# Mutating a nanobody against TusB/DsrH

The target was the sulfur relay protein TusB/DsrH from Spongiibacter.

Target sequence, possibly one domain of the protein: MTLHILQTRQSLQRALPAIAAEDCLLLLADACYLALSDTLPKSHSVYALTDDAILRGITLPDTISGIDMAEFVELSGQHTHSASW

Starting nanobody, numbered sequentially along the chain: QVQLVESGGGSVQAGGSLRLSCAASGYTSSIQIVGWFRQAPGKEREGVAALFTLISRTYYADSVKGRFTVSLDNAKNTVYLQMNSLKPEDTALYYCAAALKAGNAWDRPDYYDYWGQGTQVTVSA

Computed backbone of the complex, before any changes:
């Protein structure tokens, strides 16, 4: 189970071939703008760092769980692998 | 496929305690949120409590906060609802539910993918 950490709008395109069925996505920084588009995989859980979304004026949809830094650390620890894109 | 089986329901006097169990089986590694719901006769199903399986976040309805505690035993694939200081108003059929996707709508039944059959809790005055 891999946590895919997306940091830019282009990160999703690079990560897509590596996303397996049990994997989760985390939106950081400018990747939070992906929450406004219809490009995220609907079959996977998507998290976003709440502070990064707030700084960009983004209201996260109900389908994305906003998390804080402590929860990010917990989420990373529950995955056997993490990958940054 | 995920199957959920509730147990631990019963009758107690007001002020008493019960612990409900929700045993999950099948493809349980994909579960992101487990929620407890209840439905009293003539009322709509309402969210009671929920937890995320991958982070330490829990939610409670205001009516149960401080009295109910939700917890997870990963080794047994079981979620518990500890219900203390029970009131007659807590009388209901209690359901557990599992969502395969994380989200913010913990108390909305339509965000949950799998449901148990329910266990009855009756609290007498």
């Amino acid at each position: 189970m891999t946590l895919h950490i997306l940091q830019t709008r282009q990160s999703l395109q690079r990560a897509l071939p590596a996303i397996a069925a049990e994997d989760c996505l985390l939106l950081l920084a400018d990747a939070c703008y992906l929450a406004l588009s219809d490009t995220l995989p609907k079959s996977h859980s998507v998290y976003a760092l709440t502070d990064d979304a707030i700084l960009r004026g983004i209201t996260l949809p109900d389908t994305i769980s906003g998390i804080d830094m402590a929860e990010f650390v917990e989420l990373s620890g529950q995955h056997t692998h993490s990958a940054s894109w | 496929q995920v199957q959920l089986v509730e147990s631990g329901g019963g009758s107690v006097q007001a002020g008493g305690s019960l612990r409900l169990s929700c045993a999950a089986s099948g493809y349980t590694s994909s579960i992101q949120i487990v929620g407890w719901f209840r439905q009293a006769p003539g009322k709509e199903r309402e969210g009671v409590a929920a937890l995320f399986t991958l982070i330490s976040r829990t939610y409670y309805a205001d009516s149960v906060k401080g009295r109910f505690t939700v917890s997870l035993d990963n080794a047994k694939n079981t979620v518990y609802l500890q219900m203390n200081s029970l009131k007659p108003e807590d009388t209901a059929l209690y359901y557990c539910a599992a969502a395969l996707k994380a989200g913010n709508a913990w108390d909305r039944p339509d965000y949950y993918d799998y449901w148990g059959q329910g266990t009855q809790v009756t609290v007498s005055a």

All structures and changes in binding described here were predicted by computer, and none was measured in an experiment.

## 1. F52W and R57K

With F52W and R57K in CDR2, predicted affinity stayed about level, so the starting design remained the parent. Phe52 had rested against the target's Tyr47 and Ser65, whereas Trp52 hydrogen-bonded to Ser65 instead. Lys57 preserved the arginine's salt bridge to target Glu71 and its hydrogen bond to the Gly66 backbone, suggesting that either long, positive side chain could serve there.

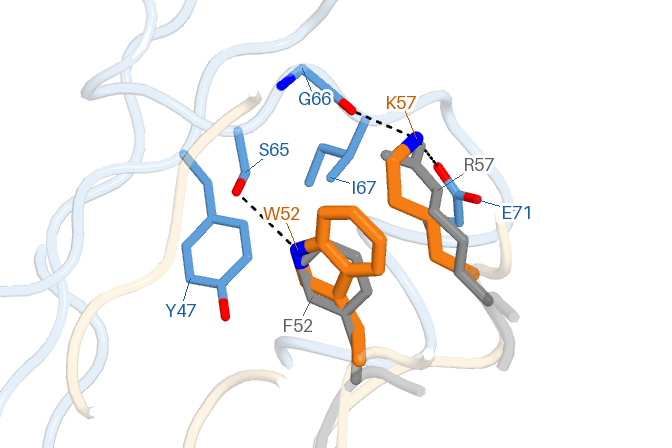
R57K and F52W, with old side chains in gray, new ones in orange, and target residues including Tyr47, Ser65, Gly66 and Glu71 in blue. Each close-up shows one of several predicted models, with close polar atoms joined by dashes; the text goes by what most predictions agree on, which may be fewer bonds.

## 2. L54I and A102V

Combining L54I in CDR2 with A102V in CDR3 was predicted to be harmless but unhelpful, and neither was kept. Ile54 held on to the target's Leu75 and Gln78 but no longer reached Met1. Val102 added packing against target Ser45 and Ser65, while the binder's Gln32 and Phe52 lost their contacts with target Tyr47. The gains and losses may have cancelled.

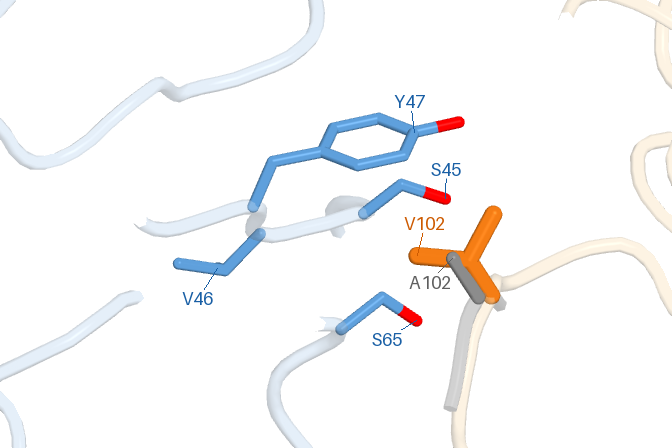
A102V beside target Ser45, Val46, Tyr47 and Ser65.

## 3. R57N and L100M

The calculation strongly disfavored R57N in CDR2 paired with L100M in CDR3. Arg57 had engaged the target's Glu71 and Gly66, while Leu100 had only grazed Ser45. The variant could not be placed reliably on the target, so its contacts were unknown. A short, neutral asparagine cannot form the arginine's salt bridge, which may have mattered, although the methionine could share the blame.

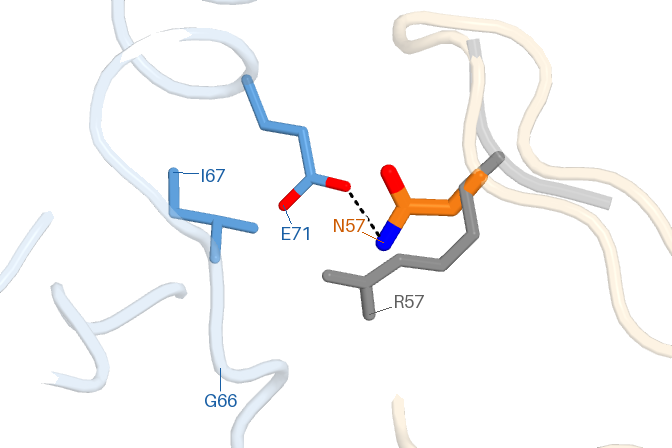
R57N with target Gly66, Ile67 and Glu71.

## 4. I55V and A102N

The variant carrying I55V in CDR2 and A102N in CDR3 was predicted to bind worse. Val55 lay against the target's Glu71 and Leu75, as isoleucine had. Asn102 added hydrogen bonds to target Ser45, Ser65 and the Val46 backbone, but the binder's Phe52 came away from Tyr47. A buried amide must shed its water, so the extra hydrogen bonds may not have paid for themselves. The smaller hydrophobic surface of valine was another possible cost.

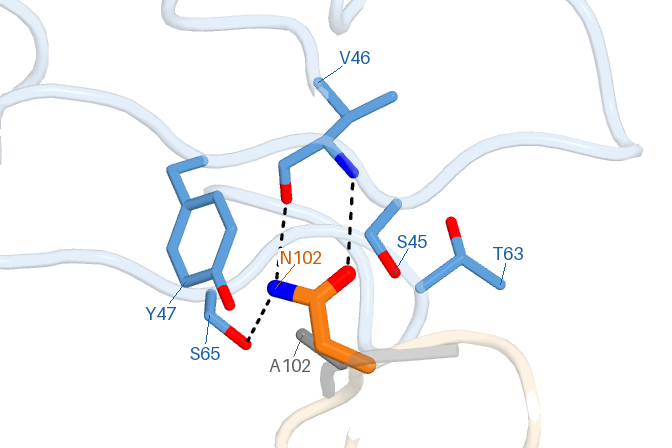
A102N among target Ser45, Val46, Tyr47, Thr63 and Ser65.

## 5. L54F and R57Y

When L54F and R57Y were introduced into CDR2, predicted affinity fell sharply. In the parent, Leu54 nestled against the target's Met1, Leu75 and Gln78, and Arg57 paired with Glu71. No dependable arrangement emerged for the variant. The aromatic rings may have been too bulky beside the target helix, and tyrosine also removed a positive charge, but these effects could not be separated.

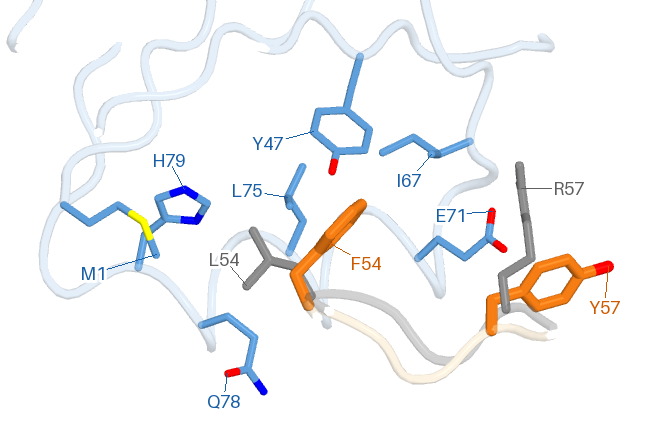
L54F and R57Y laid onto the parent's pose, near target Met1, Glu71, Leu75 and Gln78.

## 6. G103N

On its own, G103N in CDR3 was predicted to be helpful, and this variant became the parent. Gly103 had made a backbone hydrogen bond to the target's Ser65, whereas Asn103 only brushed Asp62, Thr63 and Ser65. Nearby, the binder's Lys101 gained packing against target His44. The direct contacts did not explain the improvement, though replacing a flexible glycine may have steadied the loop in a useful shape.

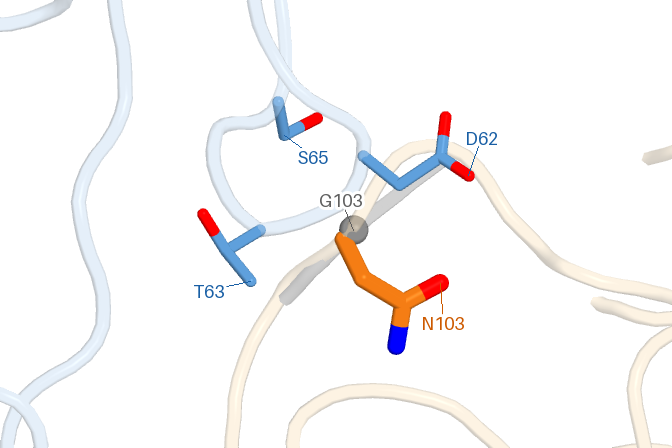
G103N next to target Asp62, Thr63 and Ser65.

## 7. R57K and Y111F

R57K in CDR2, this time with Y111F in CDR3, raised predicted affinity, and both mutations were carried forward. Lys57 retained the links to the target's Gly66 and Glu71 and also packed against the glutamate. Tyr111 had leaned on target Asp62, and Phe111 extended that contact to Thr63, perhaps because the ring settled closer without its hydroxyl. Since R57K had made no difference alongside F52W, Y111F was a plausible source of the gain, but neither mutation was tested alone.

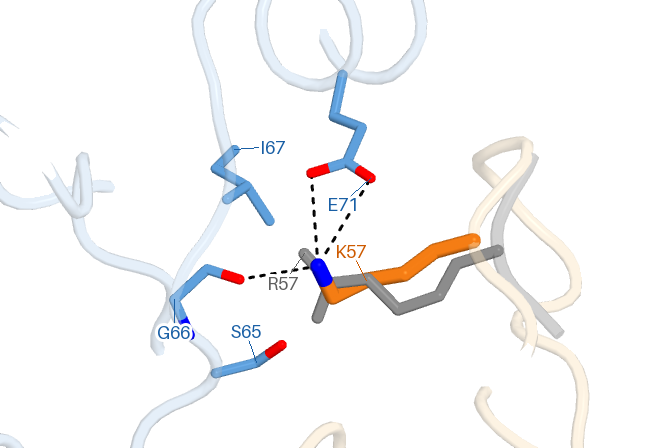
R57K beside target Ser65, Gly66, Ile67 and Glu71.

## 8. L54I and I55F

The neighboring CDR2 mutations L54I and I55F were predicted to be very harmful together. Phe55 spread beyond the isoleucine's footprint to the target's Tyr47 and Ile67, while Ile54 lost Gln78. Meanwhile the binder's Ser56 lost its backbone and side-chain hydrogen bonds to target Glu74, and Phe52 left Ser65. L54I had been tolerated in variant 2, so the likelier explanation was that the large ring pushed the loop out of position.

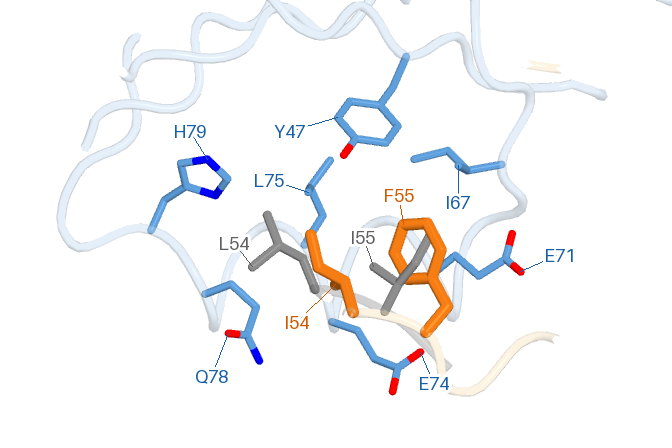
I55F and L54I with target residues including Tyr47, Ile67, Glu74, Leu75 and Gln78.

## 9. Y27A and N104L

With Y27A in CDR1 and N104L in CDR3, the nanobody was predicted to bind much worse. Position 27 had no stable contact in either this parent or the variant. Leu104 kept the backbone pairing with the target's Asp62 and added packing on Ile64 and Ser65. However, Asp62 lost its salt bridge with the binder's Arg108 and its contact with Phe111. A greasy side chain may have disturbed the way CDR3 gathered around this acidic residue.

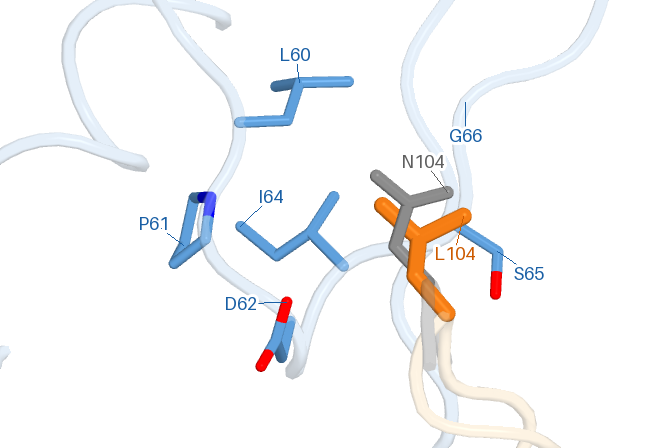
N104L near target Pro61, Asp62, Ile64 and Ser65.

## 10. I55H and K101Y

The calculation was about indifferent to I55H in CDR2 plus K101Y in CDR3, and the parent stood. His55 stayed against the target's Glu71 and Glu74 but not Leu75. Tyr101 still lay on target Ser43 and His44, without the lysine's hydrogen bond to the Lys42 backbone. The binder's Lys57 lost its bonds to Gly66 and Glu71, while Asn103 gained a backbone hydrogen bond to Ser65. The Glu71 salt bridge therefore appeared dispensable, at least in this setting.

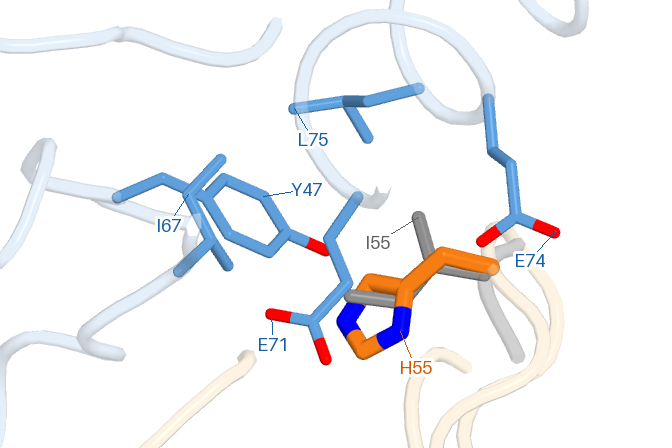
I55H among target Tyr47, Ile67, Glu71, Glu74 and Leu75.

## 11. Y27N and N104I

Pairing Y27N in CDR1 with N104I in CDR3 caused a large fall in predicted affinity. The parent's Tyr27 had no persistent partner, whereas Asn104 paired backbone to backbone with the target's Asp62. The modelled complex was too uncertain for new contacts to be read. As with leucine, a hydrophobic residue at 104 was the natural suspect, although position 27 changed both times.

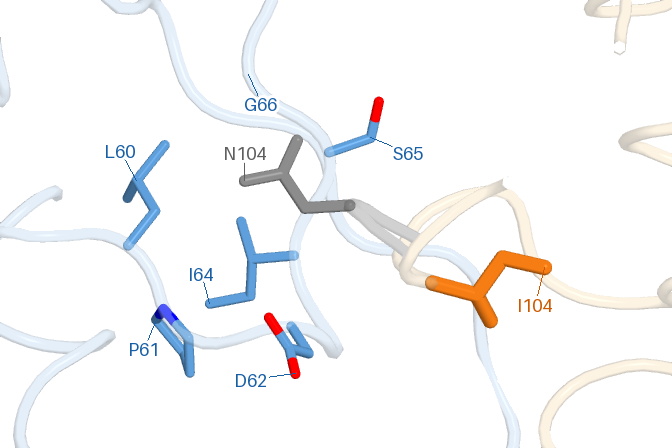
N104I superimposed on the parent's pose, with target Pro61, Asp62, Ile64 and Ser65.

## 12. Q32H and R108K

Q32H in CDR1 together with R108K in CDR3 was favored by the calculation, giving a new parent. Gln32 had hydrogen-bonded to the target's Tyr47, while His32 made only glancing contact with Cys24, Ser45 and Tyr47. Lys108 maintained the salt bridge to target Asp62, and the binder's Tyr27 regained a hydrogen bond to Glu22 that had been present in the starting design. A small shift in CDR1 may have helped, but the contacts singled out neither mutation.

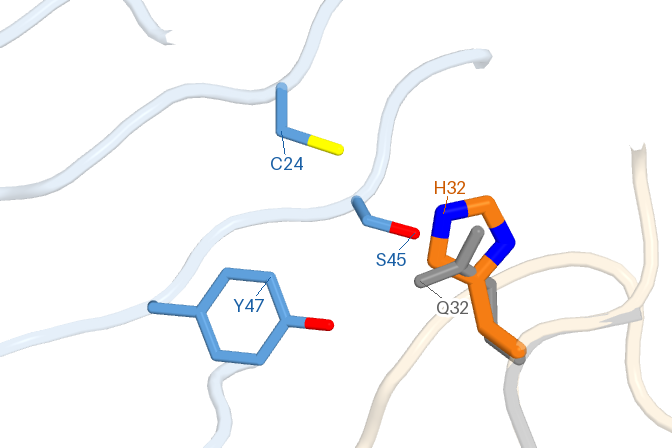
Q32H beside target Cys24, Ser45 and Tyr47.

## 13. S29N and N103G

Adding S29N in CDR1 and the reversion N103G in CDR3 lowered predicted affinity. Asn29 gave up the serine's faint contact with the target's Glu22. Gly103 recovered its backbone hydrogen bond to target Ser65, but the binder's Phe111 slipped off Asp62. This agreed with variant 6 and suggested that asparagine's influence on the loop was worth more than the glycine's hydrogen bond.

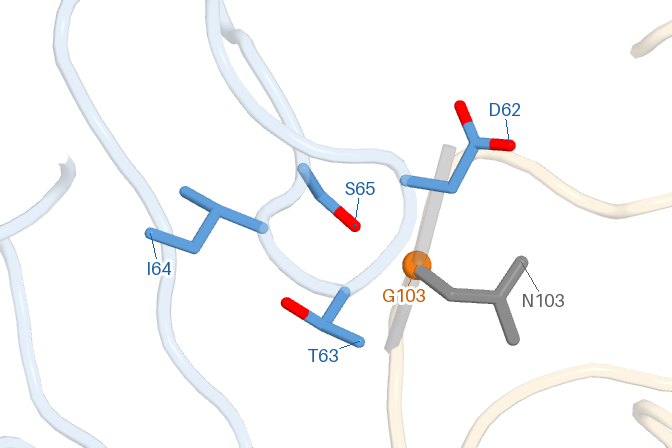
N103G with target Asp62, Thr63, Ile64 and Ser65.

## 14. Y27H and S29K

The CDR1 mutations Y27H and S29K left predicted binding essentially unchanged and were not adopted. Tyr27 had hydrogen-bonded to the target's Glu22, and Ser29 had skimmed the same residue. Neither replacement found a lasting partner, even though lysine's charge complements a glutamate. This edge of the interface seemed to contribute little, which also pointed to position 104 as the trouble in variants 9 and 11.

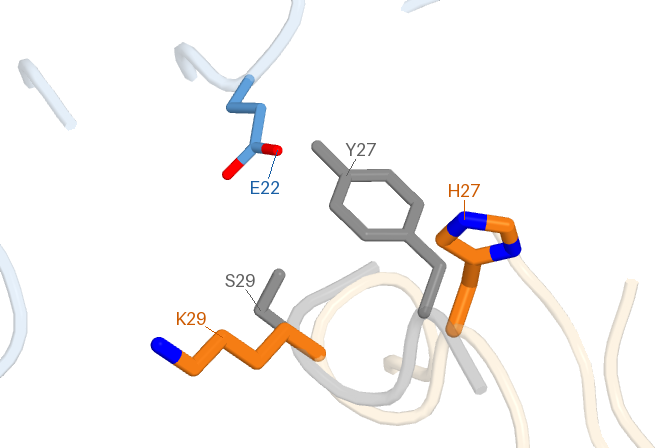
Y27H and S29K with target Glu22.

## 15. I55K

The single CDR2 mutation I55K was predicted to be severely harmful. Ile55 had packed against Glu71, Glu74 and Leu75 on the target helix, but Lys55 made no consistent contact. The binder's Phe52 also lost its seat on target Tyr47 and Ser65. Nearby glutamates might seem to invite a lysine, yet the isoleucine had probably been covering their carbon stems along with the leucine. Burying a charge in such a spot would be costly.

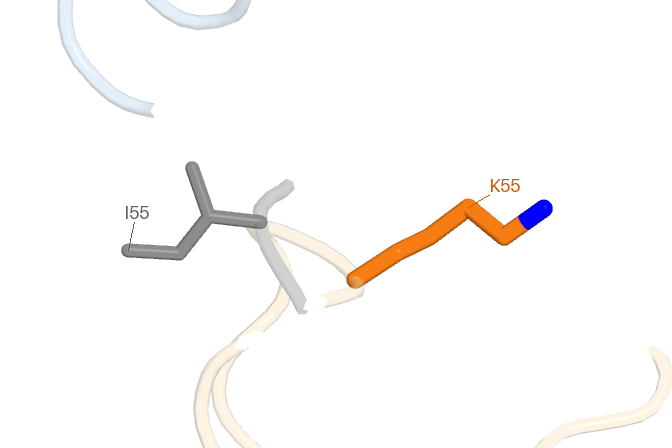
I55K with the parent laid onto the variant's pose, and no target residue near enough to draw.

## 16. S29I and N103D

S29I in CDR1 combined with N103D in CDR3 was heavily disfavored by the calculation. Ile29 had no regular contact, and Asp103 sat lightly against the target's Asp62, Thr63 and Ser65, much as asparagine had. The binder's Ala105 and Phe111 both lost Asp62, and Lys101 lost Ser43. Aspartate is nearly the same shape as asparagine, so repulsion from Asp62 was a reasonable explanation, though S29I could not be excluded.

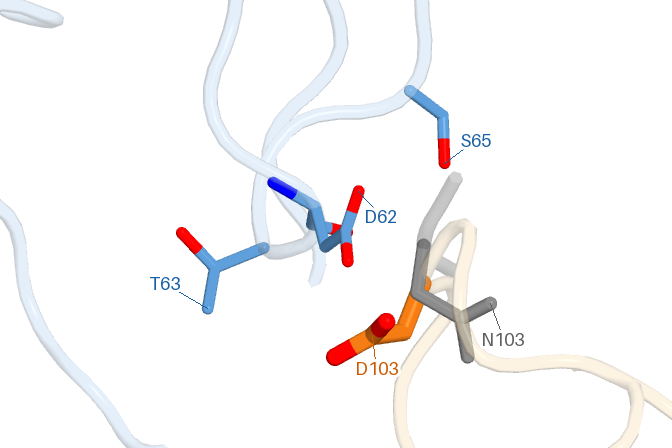
N103D next to target Asp62, Thr63 and Ser65.

## 17. K101R and D110E

With K101R and D110E in CDR3, the variant was predicted to bind about as well as the parent, which was retained. Arg101 packed against the target's Ser43 and His44 as lysine had, and its hydrogen bond moved from the backbone of Lys42 to that of Ser43. Neither acid at 110 engaged the target steadily. Lysine, tyrosine and arginine at 101 all supplied similar packing, which may explain the tolerance there.

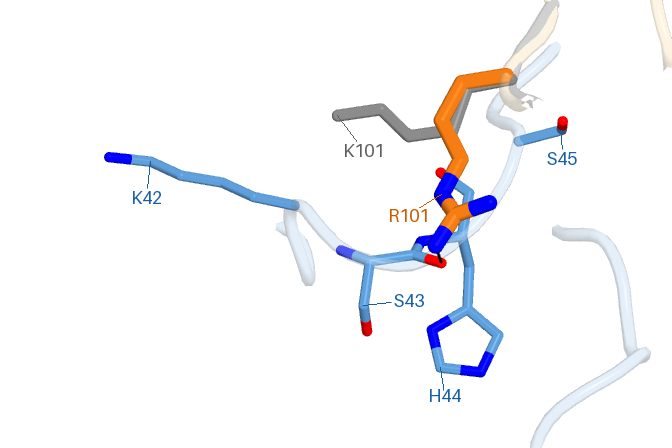
K101R alongside target Lys42, Ser43, His44 and Ser45.

## 18. D110E

Tested alone, D110E was predicted to be harmless, with no gain to carry forward. This CDR3 position had no sustained contact with the target before or after. Lengthening the side chain by a methylene while keeping its charge presumably left the interface undisturbed, and the result implied that K101R had been roughly neutral too.

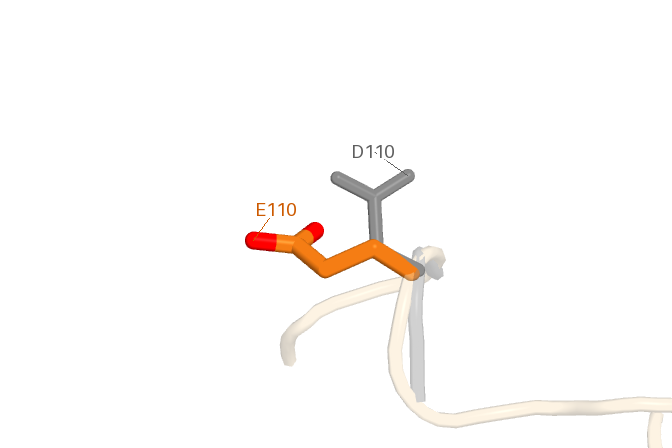
D110E, with no target residue close enough to be shown.

## 19. Y27N and N104H

Predicted affinity fell with Y27N in CDR1 and N104H in CDR3, so the parent was kept. Asn27 lost the tyrosine's hydrogen bond to the target's Glu22. His104 preserved the backbone pairing with target Asp62 and added hydrogen bonds to that residue and to the backbones of Pro61 and Ile64. These richer contacts did not account for the decline. It was milder than in the leucine and isoleucine variants, consistent with a preference for a small polar residue at 104.

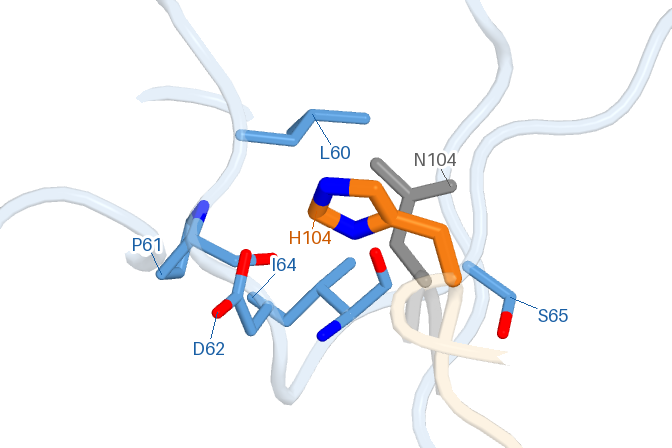
N104H among target Leu60, Pro61, Asp62, Ile64 and Ser65.

## The best design and what the predictions favor

The best design was variant 12, carrying Q32H, R57K, G103N, R108K and Y111F. It was predicted to bind far better than the starting nanobody, and its interface was modelled with confidence.

Final sequence: QVQLVESGGGSVQAGGSLRLSCAASGYTSSIHIVGWFRQAPGKEREGVAALFTLISKTYYADSVKGRFTVSLDNAKNTVYLQMNSLKPEDTALYYCAAALKANNAWDKPDFYDYWGQGTQVTVSA

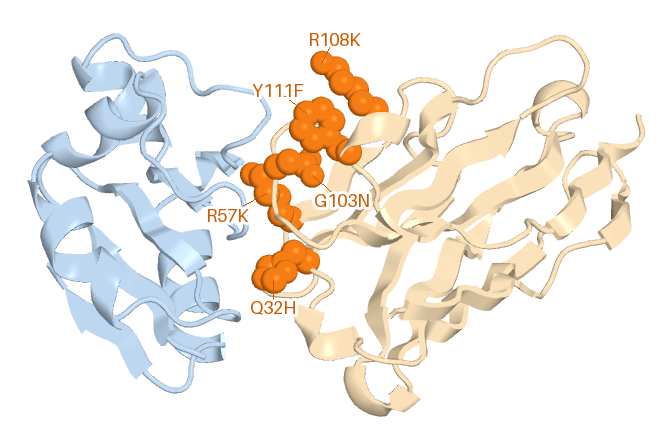
The whole final complex, with the target in pale blue, the binder in pale orange, and side chains that differ from the start as orange spheres.

In CDR2, the predictions favor hydrophobic packing bordered by polar contacts. The binder's aromatic Phe52 covered the target's Tyr47 and Ser65, the medium-sized aliphatic Leu54 and Ile55 met the helix around Leu75, and Ser56 hydrogen-bonded to Glu74. A long, positive residue at 57, facing target Glu71, is the safest choice, even though one variant lost that salt bridge without penalty.

In CDR3, they favor a loop fitted around the target's Asp62, with asparagines at 103 and 104, a positive residue at 108 and an aromatic ring at 111. A small residue at 102 suited target Ser45 and Tyr47, and position 101 accepted several large side chains against Ser43 and His44. Binder positions 27, 29 and 110 appeared to matter less.

The clearest thing to avoid is lysine at 55. Evidence from paired mutations also argues against phenylalanine at 54 or 55, asparagine or tyrosine at 57, asparagine at 102, a negative charge at 103, and hydrophobic or bulky residues at 104. Several disfavored variants gained contacts at the mutated position while their neighbors lost them, so the predictions favor side chains that let the rest of the loop stay seated on the target.